Researcher: The site on this DUF4440 domain-containing protein from Rhodanobacteraceae mixes aromatic and aliphatic side chains with acids and bases. How does a 90-residue minibinder cover the greasy parts without stranding a charge?

The target is: MCKPYLFRIGTRCVAVLSMTTLSVHAATAVARAGANETGRSEAAVIAVDQHWLAAELDGDTAWLDGMLLPEYRSVGADGVVHAKAAILAHAVKNRGNDAERRKVDTWLKAHPSGKAVVIHGDTAILTFYDPQLGAANGVRSSDIFVYAGGRWHALYS

The starting binder is: MLKLRAKDKAKRDNLEELFDLVDEAEEEVVEKPGEDDEEIEEEIKELIELLEKLLRKSPLPYRQRALRAMLNRLRFRLRQVERRQRRRRR

Backbone model:
Amino acid sequence: MCKPYLFRIGTRCVAVLSMTTLSVHAATAVARAGANETGRSEAAVIAVDQHWLAAELDGDTAWLDGMLLPEYRSVGADGVVHAKAAILAHAVKNRGNDAERRKVDTWLKAHPSGKAVVIHGDTAILTFYDPQLGAANGVRSSDIFVYAGGRWHALYS
Amino acid sequence: MLKLRAKDKAKRDNLEELFDLVDEAEEEVVEKPGEDDEEIEEEIKELIELLEKLLRKSPLPYRQRALRAMLNRLRFRLRQVERRQRRRRR
């Protein structure tokens, strides 16, 4: 009966796609981003990295705890190290901070990153570029992931 | 620009404010070439020093990535201004 999606939009020409499209959108939203994170592929590495950003902004420490290896660290040019425990503790402080999440999302849309992934065996390197500055001047940082237990885990930034 | 920010130094962990300052600094370099390059150079250097300090204090990778992106852009613009100043001095 509700197959015809065009029958309700002021014309007699009806197509099933309207109802199907709404159902697919709802099902896609429920299907969770996690299902697209388990492949041994560039797309899965990028999806894990996107989830990593969202989890930090949402304070989703359960997901972060599972994704970050116990030995994860980031090392700055001056030798300052940040480990997994610091990430978890600071991510909790973001819970409920919708203003920061929106500002970060807005800025990233205005300044999209170039991304390159190299996969060799169980290791992936995701490198970020500023495409407006070009490859020689725009290289910013890299993340190293290890595939284990059916998913990519962050090891080093 | 940096004189006004000095009054609010204790509140500079706000990414939104930092994003705006970096965009403004870049606009000054690109859209007003040659105007007050010495002043712009010093303002960019001070902003770079602030961002480097914040980067050391930021354990969360999303903040580190944003700060590094801002630093990369500012360092590129600083080189542009310095090259323009060297050509003018010759």

Modeller: Each design makes its swaps on the best so far, the incumbent. All structures and binding effects here are model predictions, and experiments might show otherwise.

Researcher: Take Y62E and R79Q, in binder helix 4. Y62 lies against target L53, E56, L57 and V104, hydrogen bonding to E56, N94 and E100. R79 has no lasting contact.

Modeller: The design comes out far behind in the prediction, with no reliable placement on the target. The likely problem is trading a ring among leucines for an acid near other acids, though R79Q is not separately tested.

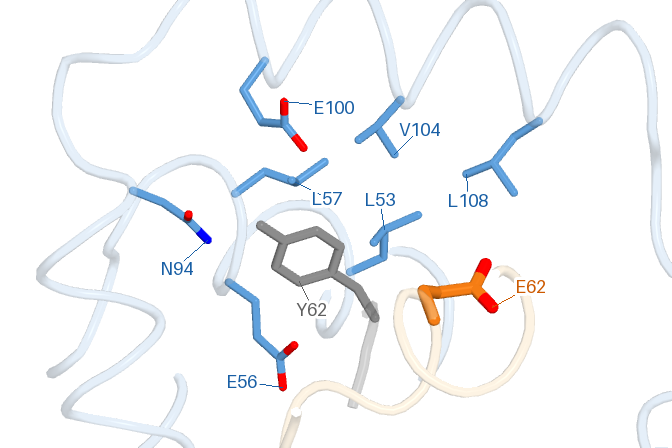
Y62E near target L53, E56, L57 and E100, with the old side chain gray, the new one orange and target residues blue. These views use one predicted model apiece and draw its polar contacts as dashes; the text counts only contacts that most of the models share.

Researcher: What about R65E and F76M? In helix 4, R65 forms salt bridges with target D49 and D143 and rests on F128, while F76 touches target L133.

Modeller: This is a much poorer predicted binder. E65 gives up those partners and touches target L108, while M76 meets target Q132 and L133. Repulsion from the two aspartates is a plausible cause.

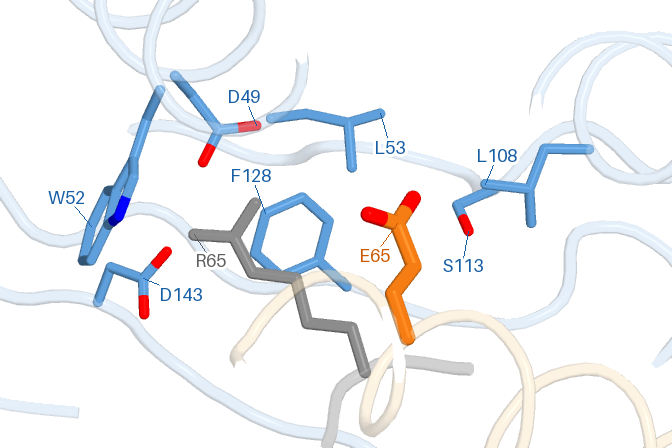
R65E with target D49, L108, F128 and D143.

Researcher: And Q64K with R68E, on the same helix? Q64 hydrogen bonds to target S74, and R68 only grazes target V75, G76, R140 and S141.

Modeller: The pair is expected to help, and becomes the incumbent. E68 lies against target R140 and hydrogen bonds to S141, which K64 just brushes. Binder S58 gains hydrogen bonds to target D78 and H82. An acid probably suits R140 better than another arginine, but neither swap can claim the credit alone.

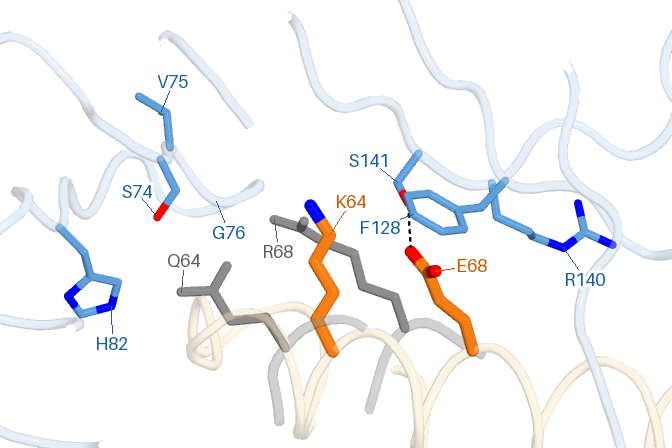
R68E and Q64K with target S74, R140 and S141.

Researcher: How about D23F and A69S? D23, in helix 2, hydrogen bonds to target W107. A69, in helix 4, skims target W107, L108, H111 and S113.

Modeller: The prediction is about level, so the incumbent stays. F23 finds no steady partner, while S69 hydrogen bonds to target W107 and the H111 backbone. Gains and losses may cancel.

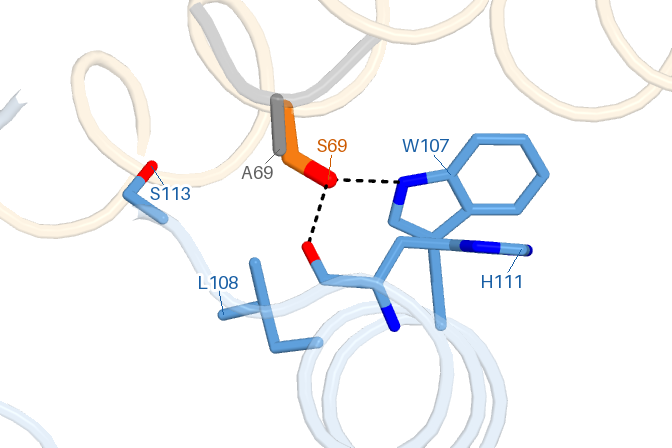
A69S with target W107, L108, H111 and S113.

Researcher: Consider F19W and Y62H. F19, in helix 2, covers target K103, V104 and W107. Y62 sits against target L53, E56, L57, H90 and N94, hydrogen bonding to the last.

Modeller: They are expected to hurt badly. The binder shifts, with W19 against target W107 and H111, and H62 against W52 and L53, hydrogen bonded to E56. Histidine may fill the tyrosine's space poorly, or the bulkier tryptophan may displace the binder.

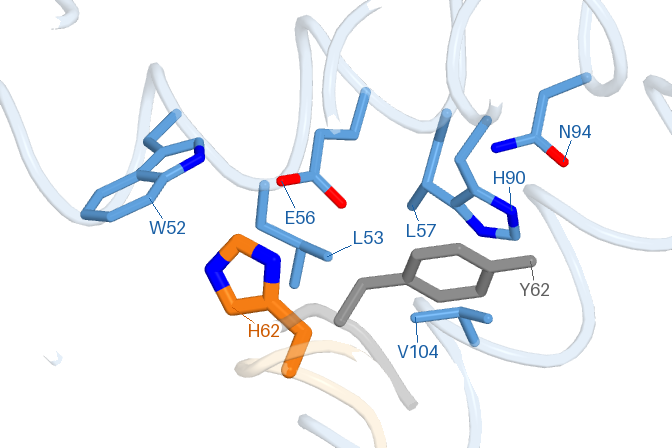
Y62H with target W52, L53, E56, L57 and N94.

Researcher: What of D23Y with L60T? D23 has its bond to target W107, and L60, in the loop before helix 4, leans on target H82, A86 and H90.

Modeller: That design comes out behind in the prediction. Y23 has no stable contact, T60 touches target I87 and H90, and binder S58 and Y62 each lose a hydrogen bond. Since the design with F23 holds level, I suspect the small, polar threonine covers this patch less well.

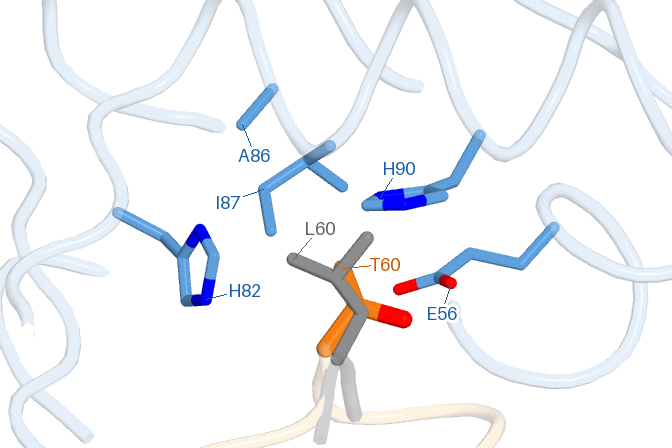
L60T with target H82, A86, I87 and H90.

Researcher: Suppose helix 4 takes M70Q and R75H. M70 rests on target W107, and R75 sits near the like charge of target R140.

Modeller: Predicted binding is far poorer, and the binder has no dependable docked position. Easing repulsion sounds useful, so a polar amide replacing methionine against the indole is the likelier culprit, though the pair leaves that uncertain.

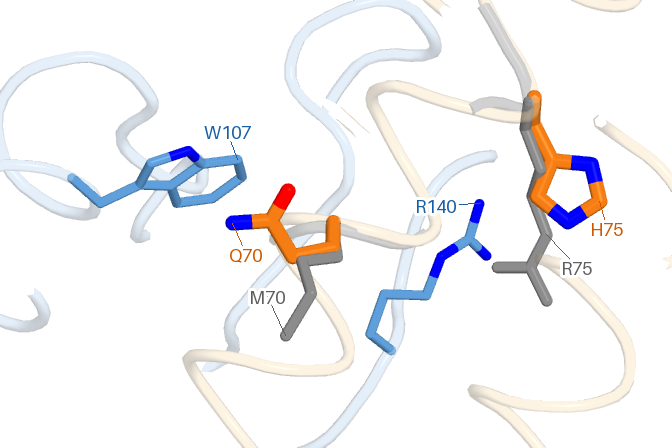
M70Q and R75H overlaid on the incumbent's pose, with target W107 and R140.

Researcher: What happens with E16S and R73Y? E16, in helix 2, touches target K103, and R73, in helix 4, touches target H111.

Modeller: This is a better predicted binder and takes over as incumbent. S16 still meets K103. Y73 lies against target H111 and P112 and hydrogen bonds to the P112 backbone, while binder E26 gains a hydrogen bond to H111. A flat ring with a hydroxyl plausibly suits this target loop, offering both surface and a polar partner.

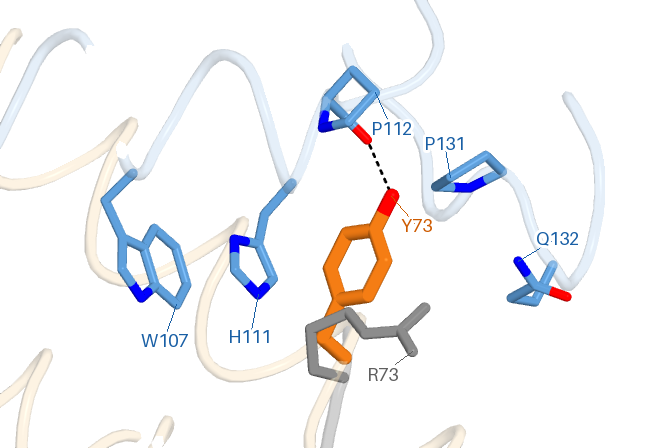
R73Y with target W107, H111 and P112.

Researcher: And A69V plus F76W? A69 makes only glancing contact around target W107 and H111, and F76 now touches target Q132.

Modeller: Little change is predicted, and neither swap is kept. V69 nestles against target W107, L108 and H111, and W76 stays on Q132. Binder Y73 no longer rests on target P112, which may offset the added contact.

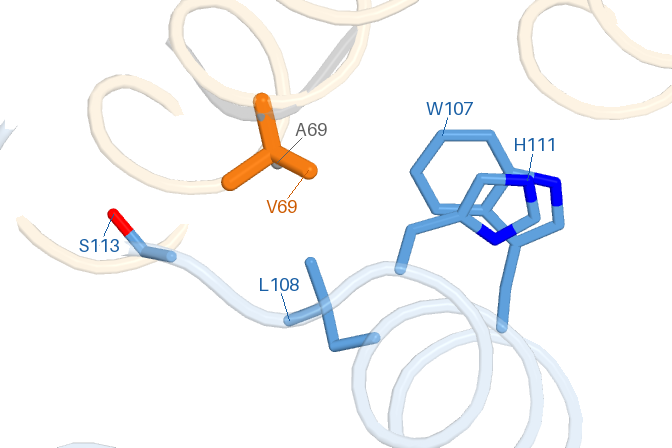
A69V with target W107, L108, H111 and S113.

Researcher: Take K32E and R65N. K32 is in a loop with no regular target contact. R65 touches target F128, hydrogen bonds to S141 and pairs with D143.

Modeller: The design is roughly even in the prediction and is not adopted. E32 stays unengaged, and N65 hardly reaches target F128 and S141. The salt bridge thus seems dispensable here, suggesting that R65E's trouble is more the added acid than the missing arginine.

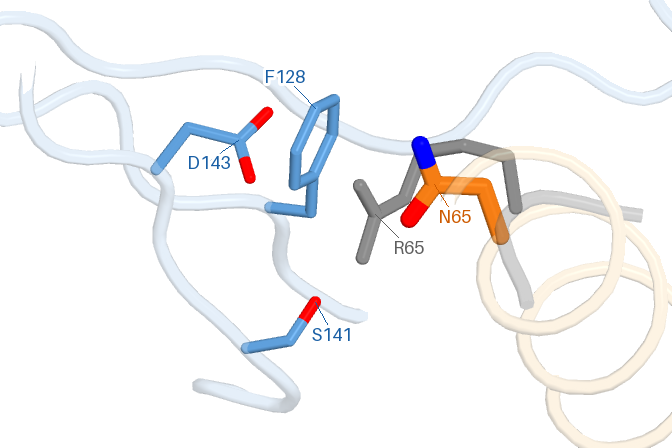
R65N with target F128, S141 and D143.

Researcher: What about K53R and R56K in helix 3? K53 has no persistent contact, and R56 touches target A77.

Modeller: They are expected to make little difference, so the incumbent stands. R53 remains free and K56 grazes target D78. Both swaps keep their charge at the interface's margin, which probably explains the tolerance.

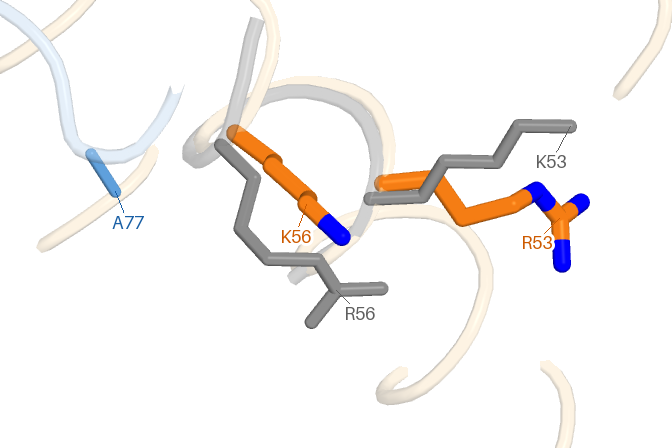
R56K and K53R with target A77.

Researcher: How do M70I and Y73L fare? M70 lies on target W107, and Y73 has its contacts with target H111 and P112.

Modeller: Together they are expected to hurt. I70 keeps W107, and L73 meets W107 and H111 but loses P112 and the backbone bond. Binder V22 and E26 lose their holds on W107 and H111, respectively. Leucine's lack of a ring and hydroxyl may be responsible, although branching at 70 could contribute.

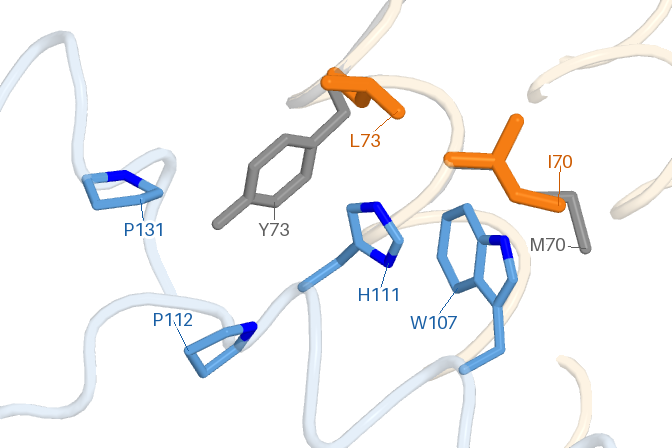
Y73L and M70I with target W107, H111 and P112.

Researcher: Consider L60Y and A66S. L60 covers target H82, A86 and H90, while A66, in helix 4, just reaches target L108.

Modeller: Predicted binding is essentially unchanged, and the swaps are set aside. Y60 keeps the leucine's partners and adds target I87, while S66 brushes target V104 and L108. Position 60 seems to have room for a ring without clearly profiting from one.

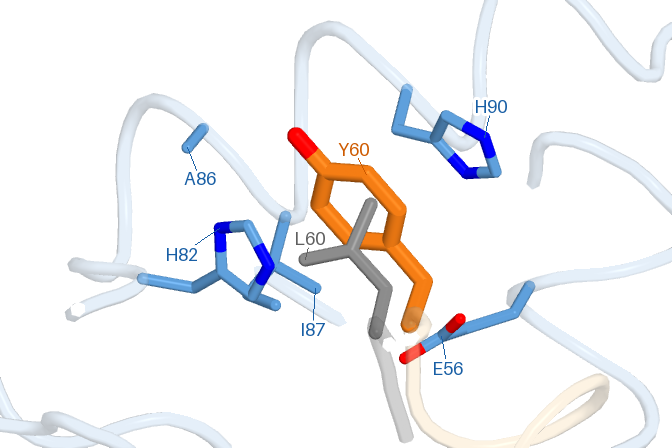
L60Y with target H82, A86, I87 and H90.

Researcher: And V22Y with P61K? V22, in helix 2, touches target W107. P61, at the start of helix 4, sits against target W52 and I87.

Modeller: The result is a poorer predicted binder. Y22 stays on W107, while K61 touches target W52 and L53, bonds through its backbone to E56 and forms a salt bridge with D143. The binder shifts and its S58 loses hydrogen bonds to target G76 and D78. Either larger side chain could be pushing it out of place.

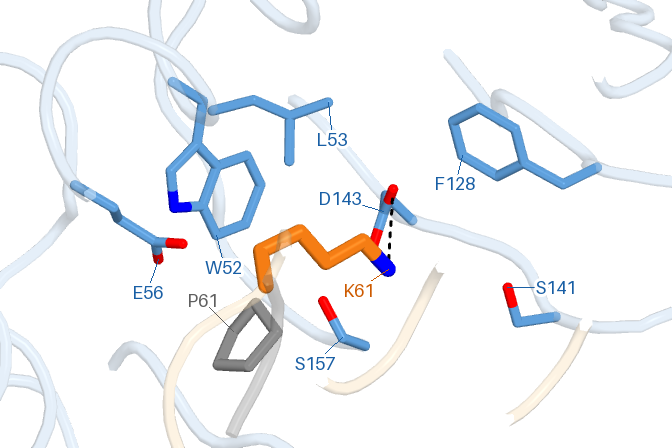
P61K with target W52, L53, E56 and D143.

Researcher: What of Y73Q and F76V? Y73 engages target H111 and P112, and F76 touches target Q132.

Modeller: In the prediction, this pair comes out behind. Q73 keeps H111 and hydrogen bonds to target D130 and Q132, but P112 is lost, as is binder E26's bond to H111. V76 touches target Q132 and L133. As with leucine, losing the tyrosine's fit is a reasonable explanation, though the smaller valine may matter too.

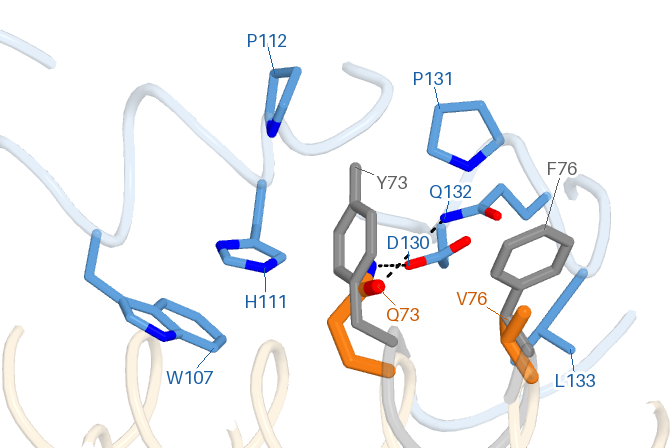
Y73Q and F76V with target H111, P112, D130, Q132 and L133.

Researcher: How about S16E and P61N? S16 touches target K103, and P61 meets target W52 and I87.

Modeller: The prediction is about a tie, leaving the incumbent in place. E16 still touches K103. N61 keeps W52, hydrogen bonds to target D49 and bonds through its backbone to E56, so proline appears replaceable. Restoring E16 at no evident cost also hints that R73Y drives the earlier gain.

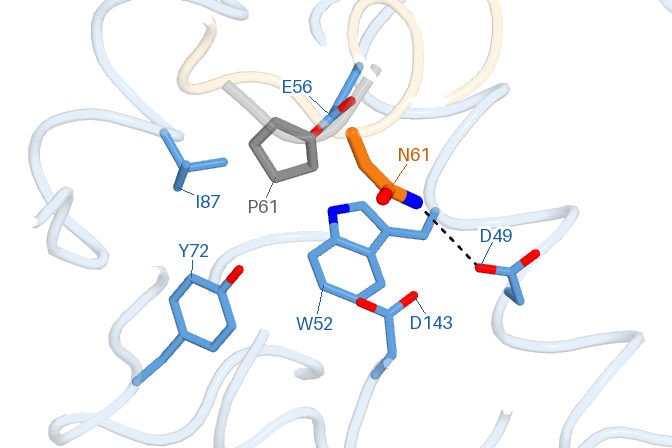
P61N with target D49, W52, E56 and I87.

Researcher: Which design is best overall, and what does this target want?

Modeller: The best carries E16S, Q64K, R68E and R73Y. It is a better predicted binder than the start, with a confidently modelled interface.

Its sequence is: MLKLRAKDKAKRDNLSELFDLVDEAEEEVVEKPGEDDEEIEEEIKELIELLEKLLRKSPLPYRKRALEAMLNYLRFRLRQVERRQRRRRR

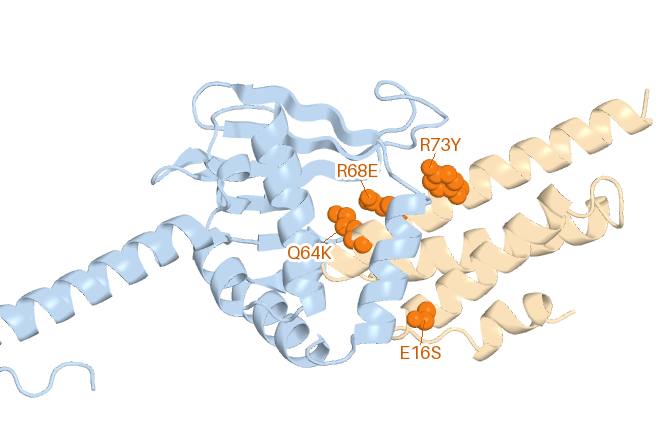
The whole final complex, with the target pale blue, the binder pale orange and side chains that differ from the start as orange spheres.

Modeller: Because the swaps come in pairs, each preference is an inference. The predictions favor an interface built on binder helix 4, with tyrosine at 62 against target L53 and L57, tyrosine at 73 against target H111 and P112, and an acid at 68 beside target R140, seen together with K64. They favor keeping binder F19, V22 and M70 around target W107, and a sizeable hydrophobic or aromatic residue at 60. Arginine or asparagine serves at 65, and proline or asparagine at 61, while 16, 53, 56 and 69 look tolerant.

They disfavor an acid at 62 or 65 near the target's own acids, histidine at 62, threonine at 60, glutamine at 70 and giving up the tyrosine at 73. Extra bulk at 19, 22 or 61 also calls for caution, since those designs shift on the target and lose predicted binding despite making new contacts.